Client: The target is a Rotaria protein annotated as Replication factor-A protein 1 N-terminal domain-containing protein: MHDVFISDRFNMSGQRLTTGALLRYLRGNSSEKAILQVVGIKTIDSKTDDPSVSAKRYRLMLSDGKSTFSSCMLGTQMNQLIEMNSLKENSIVRIDRVMVNAIDKQTGRVMLMLYELEVLQSDSERIGDPVALPLTDIINNGNNNTNRSETNDNNQTSTTTGKKNSC

The starting nanobody, numbered sequentially along its chain, is: QVQLQESGGGLVQAGGSLRLSCAASGRTISDYTLGWYRQAPGKERELVATITNIGGTIYADSVRGRFTIARDNAKNTVYLQMNSLNPEDTAVYYCNALYVTPTTFEPYQYWGQGTQVTVSS

In silico complex, binder last:
């Protein structure tokens, strides 16, 4: 594999995150197989009405190098990746299948459901200095409250060009 | 709490079709992610198909192109249309519903009791 330069988007092994992929997922582009970094894992005891099936779930915070998104739920078929310590904080993953789940259609809150992923690298340093994805970008994907998010108090015409149409 | 009841299983010849239904009661399903799972004897329960509350779908590779999941929120029902069945599709099929709370993001999962599908060669 050709490494052109070490940059804020690469780790020491040459892995490169798919910048902008989190927002594209949240806006419905589920076919993209993005390379992301796990920057947080939270164990959640879910409730279930069938005690023969595991109730444990994991919520991930994912990074695409520029942005983070904290509401990513791991499909339970992949719990063993975490439990065997193959998938952990700072792991690099390729997302092979993902769905958007609308949590609250009126506020536009959504969750990413991770159906299938591959761990490309278990151990890595943190890539870049990502910041949380702005809520106004997420609200536009929720299609609630009729108007574009630009009718909120803060029009974001001067934000990165890739996100100004989210208004 | 939502309660799920599957129907439509049975014995079918290879190449045939079945349509499974899962009727929900106790709660409307409009905010739920719905799915079908299956479990053959001696195997782990595996996802077959799932459909989000906004209509996104995912299928297991083994059923892609042959099975179709659909939801009818007005009838509080989710369906699995199974075409071109083969003996490897023989399993108990379970309906699943996932609700995630809007404020605390706590997941709640509900299961039906299952319906047998048997595909003879």
């Amino acid at each position: 594999m050709h490494d052109v330069f070490i940059s804020d988007r690469f780790n020491m092994s040459g892995q490169r995150l798919t910048t902008g992929a989190l927002l594209r997922y949240l806006r419905g582009n589920s076919s993209e197989k993005a390379i992301l970094q796990v920057v947080g894992i939270k164990t959640i005891d879910s409730k279930t009405d069938d005690p023969s099936v595991s109730a444990k779930r994991y919520r991930l915070m994912l990074s695409d190098g520029k942005s983070t998104f904290s509401s990513c739920m791991l499909g339970t078929q992949m719990n063993q990746l975490i439990e065997m310590n193959s998938l952990k904080e700072n792991s690099i993953v390729r997302i092979d299948r993902v769905m958007v789940n609308a949590i609250d259609k009126q506020t536009g809150r959504v969750m990413l459901m991770l159906y299938e992923l591959e761990v490309l690298q278990s151990d890595s340093e943190r890539i870049g200095d990502p910041v949380a994805l702005p809520l106004t970008d997420i609200i536009n994907n929720g299609n609630n409250n009729t108007n574009r998010s630009e009718t909120n108090d803060n029009n974001q015409t001067s934000t990165t060009t890739g996100k100004k149409n989210s208004c | 709490q939502v309660q799920l009841q599957e129907s439509g299983g049975g014995l079918v010849q290879a190449g045939g079709s079945l349509r499974l239904s899962c009727a929900a009661s106790g709660r409307t399903i409009s905010d739920y992610t719905l799915g079908w799972y299956r479990q053959a004897p001696g195997k782990e329960r595996e996802l077959v198909a799932t459909i989000t509350n906004i209509g996104g779908t995912i299928y297991a590779d083994s059923v892609r192109g042959r099975f179709t999941i659909a939801r009818d929120n007005a009838k509080n029902t989710v369906y699995l249309q199974m075409n071109s069945l083969n003996p490897e599709d023989t399993a108990v099929y379970y309906c699943n519903a996932l609700y995630v709370t809007p404020t605390t993001f706590e997941p709640y999962q509900y299961w039906g009791q299952g319906t047998q599908v048997t595909v003879s060669s």

Consultant: All structures and outcomes here are computed predictions, with no laboratory measurement behind them.

Client: Tell me what Asp31Met in the binder's CDR1 does to predicted affinity.

Consultant: It raises it, making this the best design so far. Asp31 has no lasting contact, whereas methionine lies against target Ala102, Ile103 and Lys105. A flexible, nonpolar side chain probably suits that patch, including the hydrocarbon stem of the lysine. Binder Asn53 also gains a backbone hydrogen bond to target Asn101.

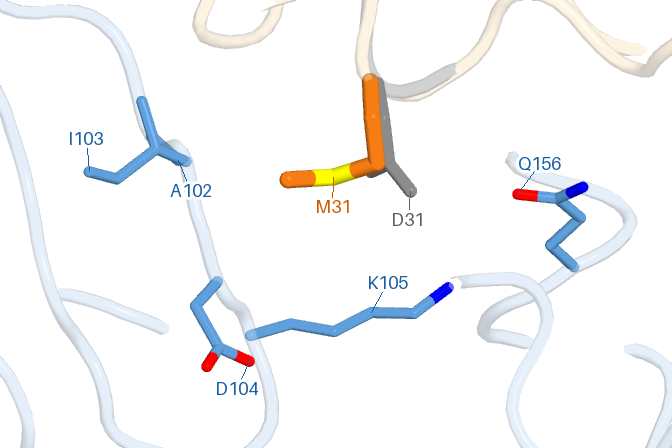
Asp31Met near target Ala102, Ile103 and Lys105, with the old side chain gray, the new one orange and target residues blue. In every panel, a dashed line is a polar contact in that particular model; some don't hold up in repeat predictions, and the text doesn't count them.

Client: Do Val100Ala, Phe105Leu and Tyr108Trp, all in CDR3, strengthen predicted binding?

Consultant: No, it gets far weaker, and we keep the previous design. Alanine at 100 retains target Met111 but loses Ile103. Leucine at 105 gives up target Ser71 and Met73 while picking up Ile103. Tryptophan at 108 rests on target Lys47, as tyrosine does. Shrinking two neighboring side chains may leave a hydrophobic patch underfilled, but no single mutation can be blamed.

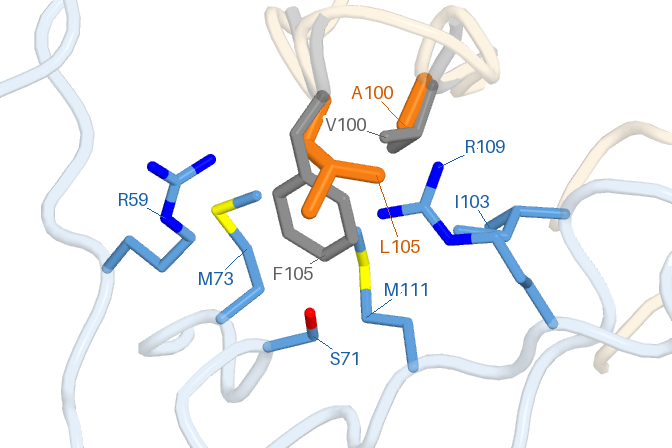
Phe105Leu and Val100Ala with target Arg59, Ser71, Met73, Ile103 and Met111.

Client: If Thr52Asn were made in CDR2, would predicted binding suffer?

Consultant: No, it would hold steady, so the mutation is set aside. Threonine touches target Met99 and Asn101. Asparagine keeps Met99 and forms hydrogen bonds to Asn101 and the Val100 backbone. The binder shifts, however, and its Met31, Asn53 and Ile54 each lose a contact, which may cancel the gain.

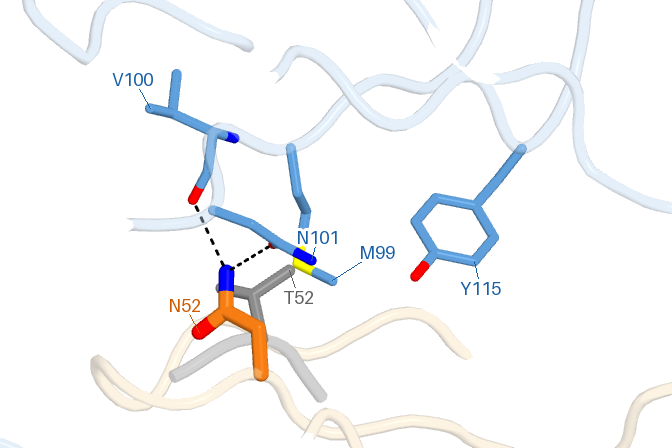
Thr52Asn beside target Met99, Val100 and Asn101.

Client: If the binder carried Pro102Ser in CDR3, would its modelled binding get stronger?

Consultant: No, it would stay about the same, and we keep proline. Both residues lie against target Asp104 and make a backbone hydrogen bond to target Arg109, so the proline ring seems dispensable.

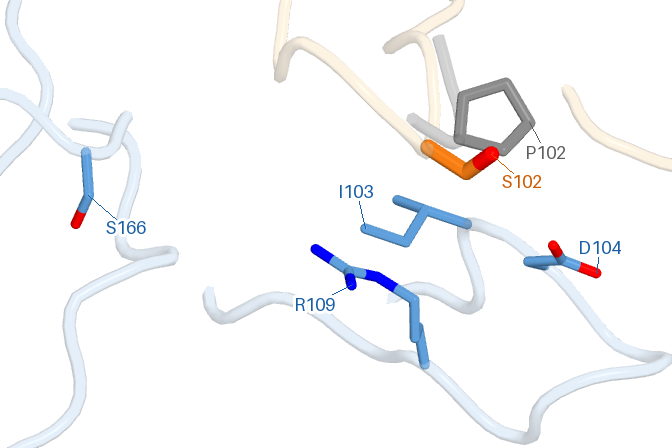
Pro102Ser near target Asp104 and Arg109.

Client: After Ile54His in CDR2, is the binder predicted to bind more or less avidly?

Consultant: Apparently neither, so isoleucine stays. It touches target Val100 and Ser149, while histidine touches Ala102 instead. This looks like an even exchange of contacts.

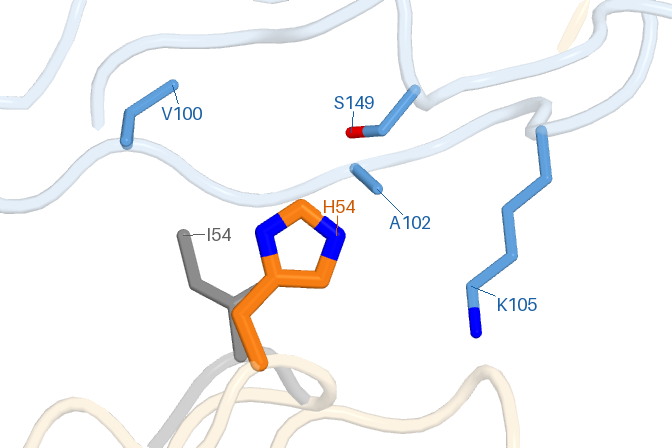
Ile54His with target Val100, Ala102 and Ser149.

Client: Would swapping the best design so far for the Ile54Tyr, Pro107Ala variant improve our hit?

Consultant: Yes, it is a predicted improvement, and we carry both forward. Tyrosine keeps target Val100 and trades Ser149 for Ala102 and Val110. In CDR3, alanine at 107 loses target Ile44 but keeps Ser46, Arg57 and Met73, and adds a backbone hydrogen bond with Asp45 to the one with Lys47. Unlike proline, alanine has a backbone NH to donate, which plausibly extends the pairing with this target strand. The two contributions cannot be separated.

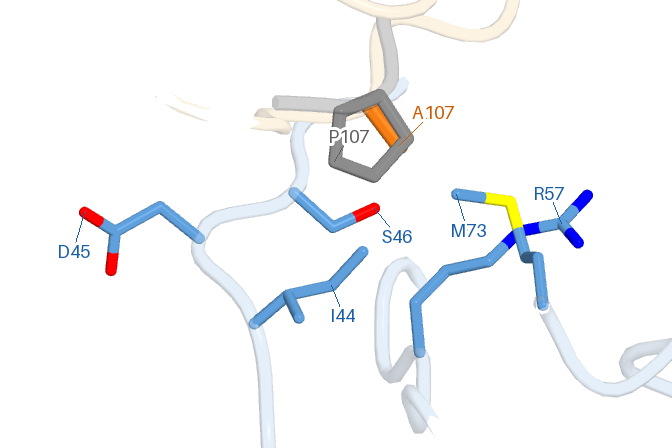
Pro107Ala alongside target Ile44, Asp45, Ser46, Arg57 and Met73.

Client: Tell me what Gly55Thr in CDR2 plus Phe105Leu does to predicted affinity.

Consultant: It leaves it about unchanged, and neither is kept. Glycine has no lasting contact, and threonine only grazes target Gly28, Met99 and Val100. Leucine keeps target Arg59 and Met111 and adds Arg109, but loses Ile44, Ser71, Met73 and Ile103. New contacts from binder Thr50, Ile58 and Thr103 may compensate. Evidently leucine at 105 can be tolerated, so it may not explain the earlier large drop by itself.

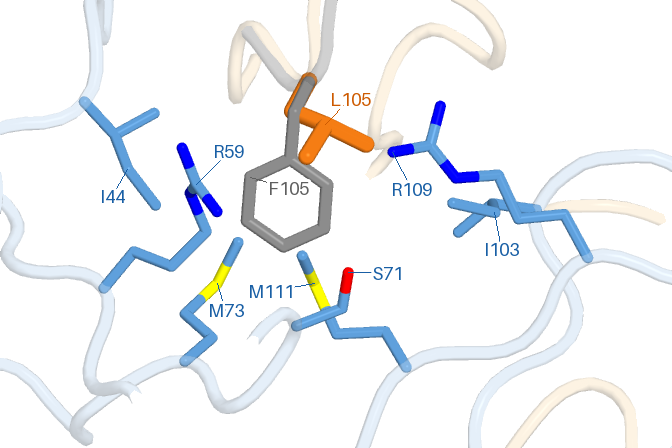
Phe105Leu among target Ile44, Arg59, Ser71, Met73, Ile103, Arg109 and Met111.

Client: Do Leu98Gln and Tyr110Arg in CDR3 strengthen modelled binding?

Consultant: No, it gets weaker, so both are dropped. Glutamine replaces leucine's packing against target Arg57 with a hydrogen bond, and arginine adds a salt bridge to target Asp49, which tyrosine simply rests against. Meanwhile binder Gln109 loses its hydrogen bonds to target Thr48 and Arg57, and binder Val100 loses target Ile103. The new polar contacts may not repay those losses and the cost of shedding water.

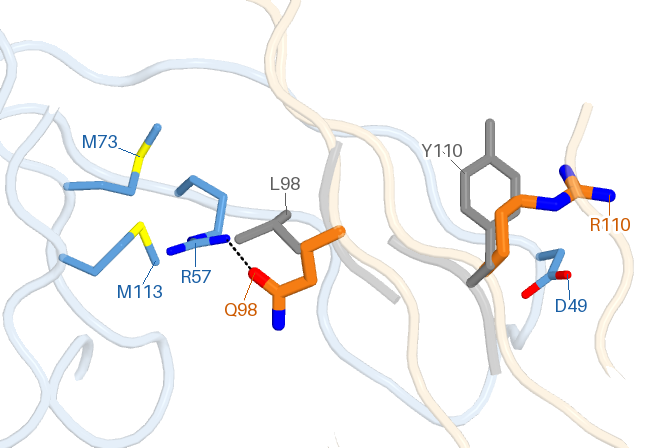
Leu98Gln and Tyr110Arg with target Asp49 and Arg57.

Client: If Thr52Asn, Tyr108Arg and Gln109Asn were made together, would predicted binding suffer?

Consultant: No, it would actually improve, and this becomes the best design so far. Asn52 again hydrogen-bonds to target Asn101 and the Val100 backbone. Arg108 keeps tyrosine's contact with target Lys47, despite their shared positive charge, and adds a salt bridge to Asp45. Asn109 preserves the backbone pairing with target Lys47 and Asp49 but loses hydrogen bonds to Thr48 and Arg57. Since Thr52Asn alone is neutral in an earlier design, the salt bridge is an appealing explanation, though nothing isolates it.

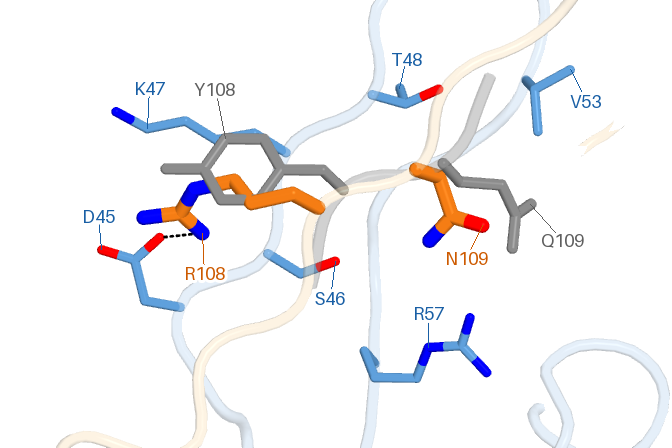
Gln109Asn and Tyr108Arg near target Asp45, Lys47, Thr48 and Arg57.

Client: If the binder carried Gly55Asn and Arg108Pro, would its modelled binding get stronger?

Consultant: No, it would weaken greatly, and we take neither. Position 55 has no lasting contact before or after. Proline removes the salt bridge to target Asp45 and only brushes Ser46 and Lys47, while binder Asn52 and Tyr54 lose contacts with target Asn101. Proline is the likelier cause, because it also constrains the backbone between two residues that pair with the target.

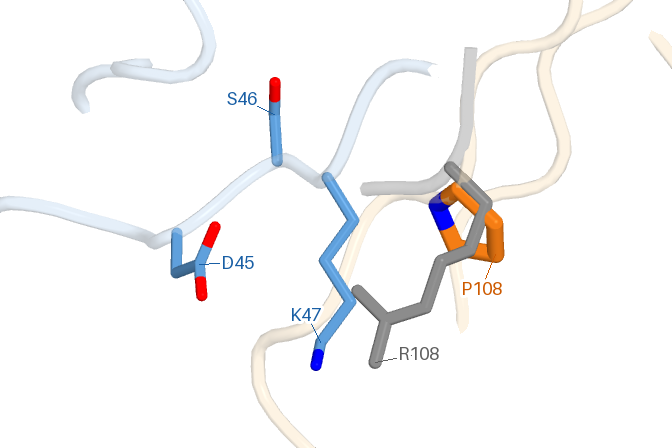
Arg108Pro beside target Asp45, Ser46 and Lys47.

Client: After Met31Asp, Tyr54Ile and Ala107Lys, is the binder predicted to bind more or less avidly?

Consultant: Far less avidly, it seems, so all three are discarded. No reliable binding arrangement emerges, leaving only the old contacts to reason from. Two mutations restore starting residues, giving up methionine and tyrosine on the target's stretch from Val100 to Lys105. The third puts a long, positive side chain where alanine fits against target Ser46 and Met73, near Arg57. Any of these could contribute.

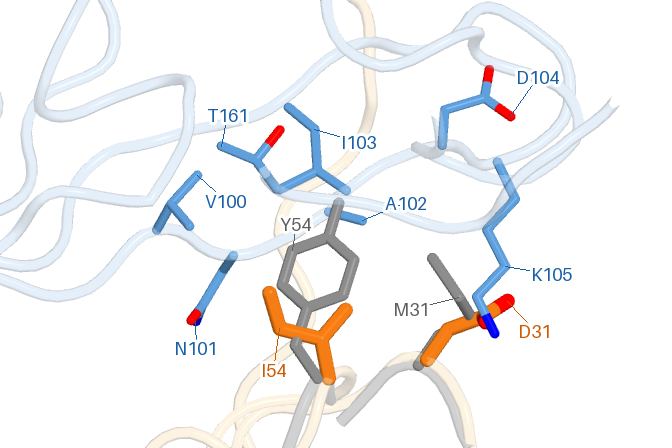
Tyr54Ile and Met31Asp with the target stretch from Val100 to Lys105.

Client: Would swapping the best design so far for the Gly55Gln variant improve our hit?

Consultant: No, it is predicted to be a lateral change, and glycine stays. Neither residue holds a contact with the target. Tolerating an amide here adds to the suspicion that proline drives the drop with Gly55Asn and Arg108Pro.

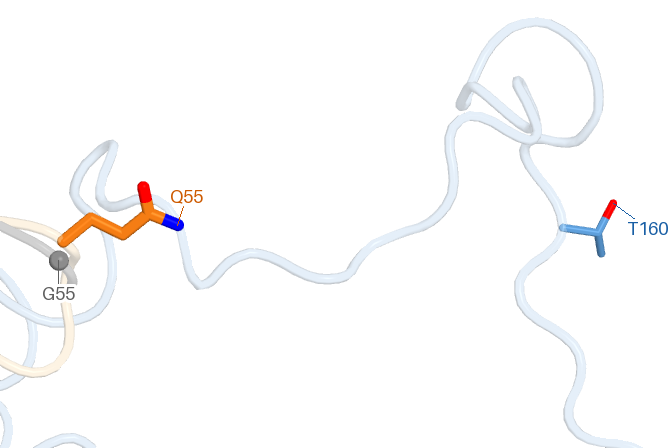
Gly55Gln with target Thr160.

Client: Tell me what Asn109Ala does to predicted affinity.

Consultant: It leaves it essentially unchanged, so we keep asparagine. Alanine preserves the backbone pairing with target Lys47 and Asp49, and exchanges packing against Thr48 for a backbone hydrogen bond. This position appears to work mainly through its backbone.

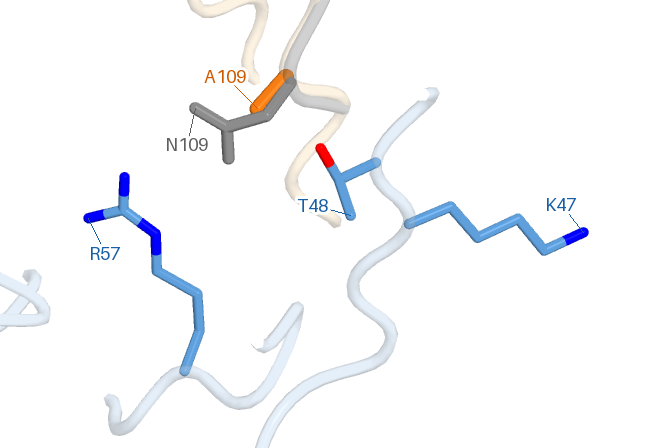
Asn109Ala near target Lys47, Thr48 and Arg57.

Client: Do Tyr54Met and Asn109Arg strengthen modelled binding?

Consultant: No, it stays about the same, and neither is adopted. Methionine covers target Val100, Asn101 and Ala102 as tyrosine does, and adds a backbone hydrogen bond to Thr159. Arginine brings a like charge near target Arg57, but keeps the backbone pairing with Lys47 and Asp49, which again seems to matter more than the side chain.

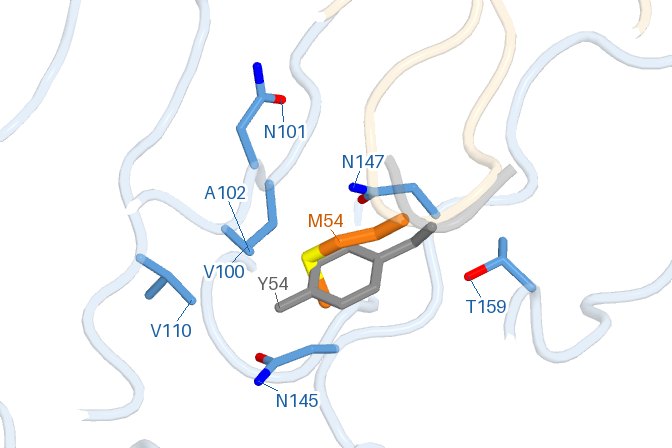
Tyr54Met with target Val100, Asn101, Ala102 and Thr159.

Client: If Asn53Gly, Tyr54Ser and Tyr110His were made, would predicted binding suffer?

Consultant: No, it would hold steady, and the best design so far stands. Position 53 loses its packing and hydrogen bond with target Ala102, and position 54 lets go of target Val100, Asn101 and Ala102. Histidine hydrogen-bonds to target Asp49 where tyrosine packs. The contacts do not readily explain why so much loss is tolerated, but a large residue at 54 appears optional.

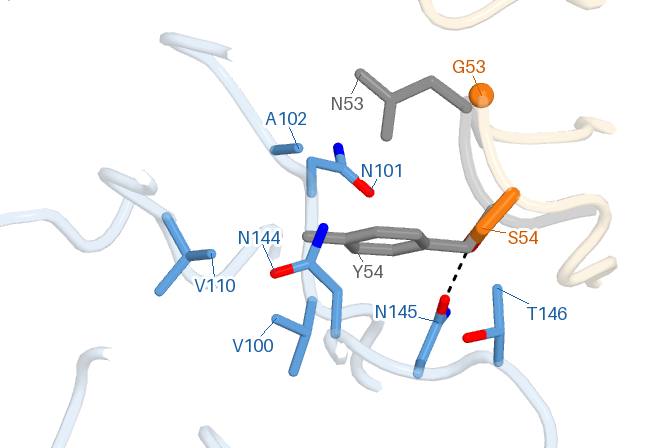
Tyr54Ser and Asn53Gly near target Val100, Asn101 and Ala102.

Client: If the binder carried Thr50Met and Tyr54Leu in CDR2, would its modelled binding get stronger?

Consultant: No, it would stay about the same, so neither goes forward. Methionine meets target Tyr115 just as threonine does, and leucine covers the same Val100, Asn101 and Ala102 as tyrosine. The substitutes seem to do the same jobs.

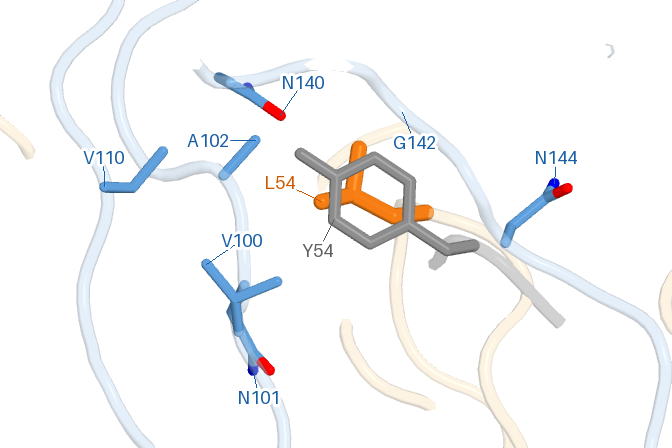
Tyr54Leu against target Val100, Asn101 and Ala102.

Client: After Tyr59Trp in CDR2 and Ala107Val, is the binder predicted to bind more or less avidly?

Consultant: Less avidly, it seems, and both are dropped. Position 59 keeps its backbone hydrogen bond to target Arg97. Valine retains alanine's contacts and adds target Arg57, but the binder shifts and its Val100 loses target Met73. The branched side chain may crowd this spot, though tryptophan could also be responsible.

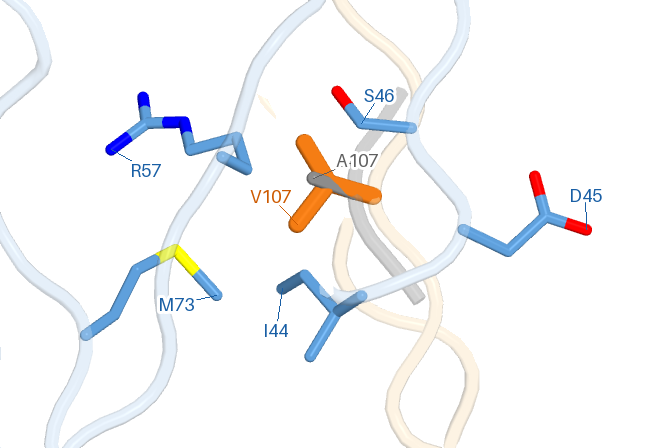
Ala107Val with target Asp45, Ser46, Arg57 and Met73.

Client: Which design is best overall?

Consultant: The one carrying Asp31Met, Thr52Asn, Ile54Tyr, Pro107Ala, Tyr108Arg and Gln109Asn. It is predicted to bind far better than the start, with a confidently modelled interface. Its sequence is: QVQLQESGGGLVQAGGSLRLSCAASGRTISMYTLGWYRQAPGKERELVATINNYGGTIYADSVRGRFTIARDNAKNTVYLQMNSLNPEDTAVYYCNALYVTPTTFEARNYWGQGTQVTVSS

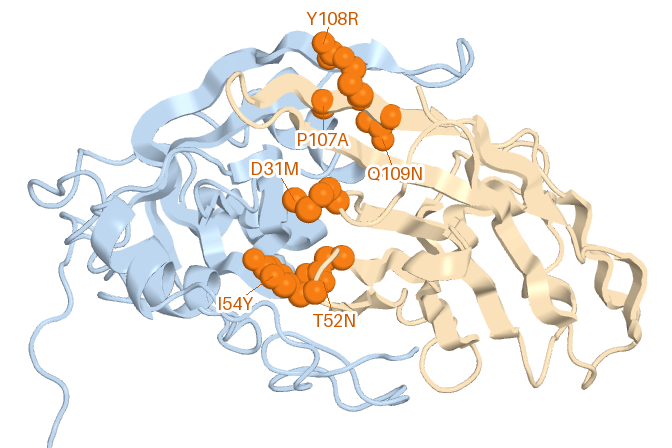
The final complex, with the target pale blue, the binder pale orange and side chains that differ from the start as orange spheres.

Client: What does this target want from a binder?

Consultant: The predictions favor a CDR3 whose backbone, at 107 and 109, pairs with target Asp45, Lys47 and Asp49. That goes best with a small alanine at 107 and an arginine at 108 reaching Asp45, while 109 accepts varied side chains. Binder Val100 and Phe105 cover the target's hydrophobic Met73, Ile103 and Met111.

Methionine at 31, against target Ala102, Ile103 and Lys105, is the only gain traced to a single mutation. Asparagine at 52 supplies hydrogen bonds, and 54, 55 and 102 are permissive. Binder Arg45 and Asp61 form salt bridges with target Asp50 and Arg97 in both the starting and final designs, though their importance is untested.

The predictions argue against proline at 108, valine or lysine at 107, shrinking 100 and 105 together, and pairing glutamine at 98 with arginine at 110. Each warning comes from combined mutations, so the individual causes remain inferences.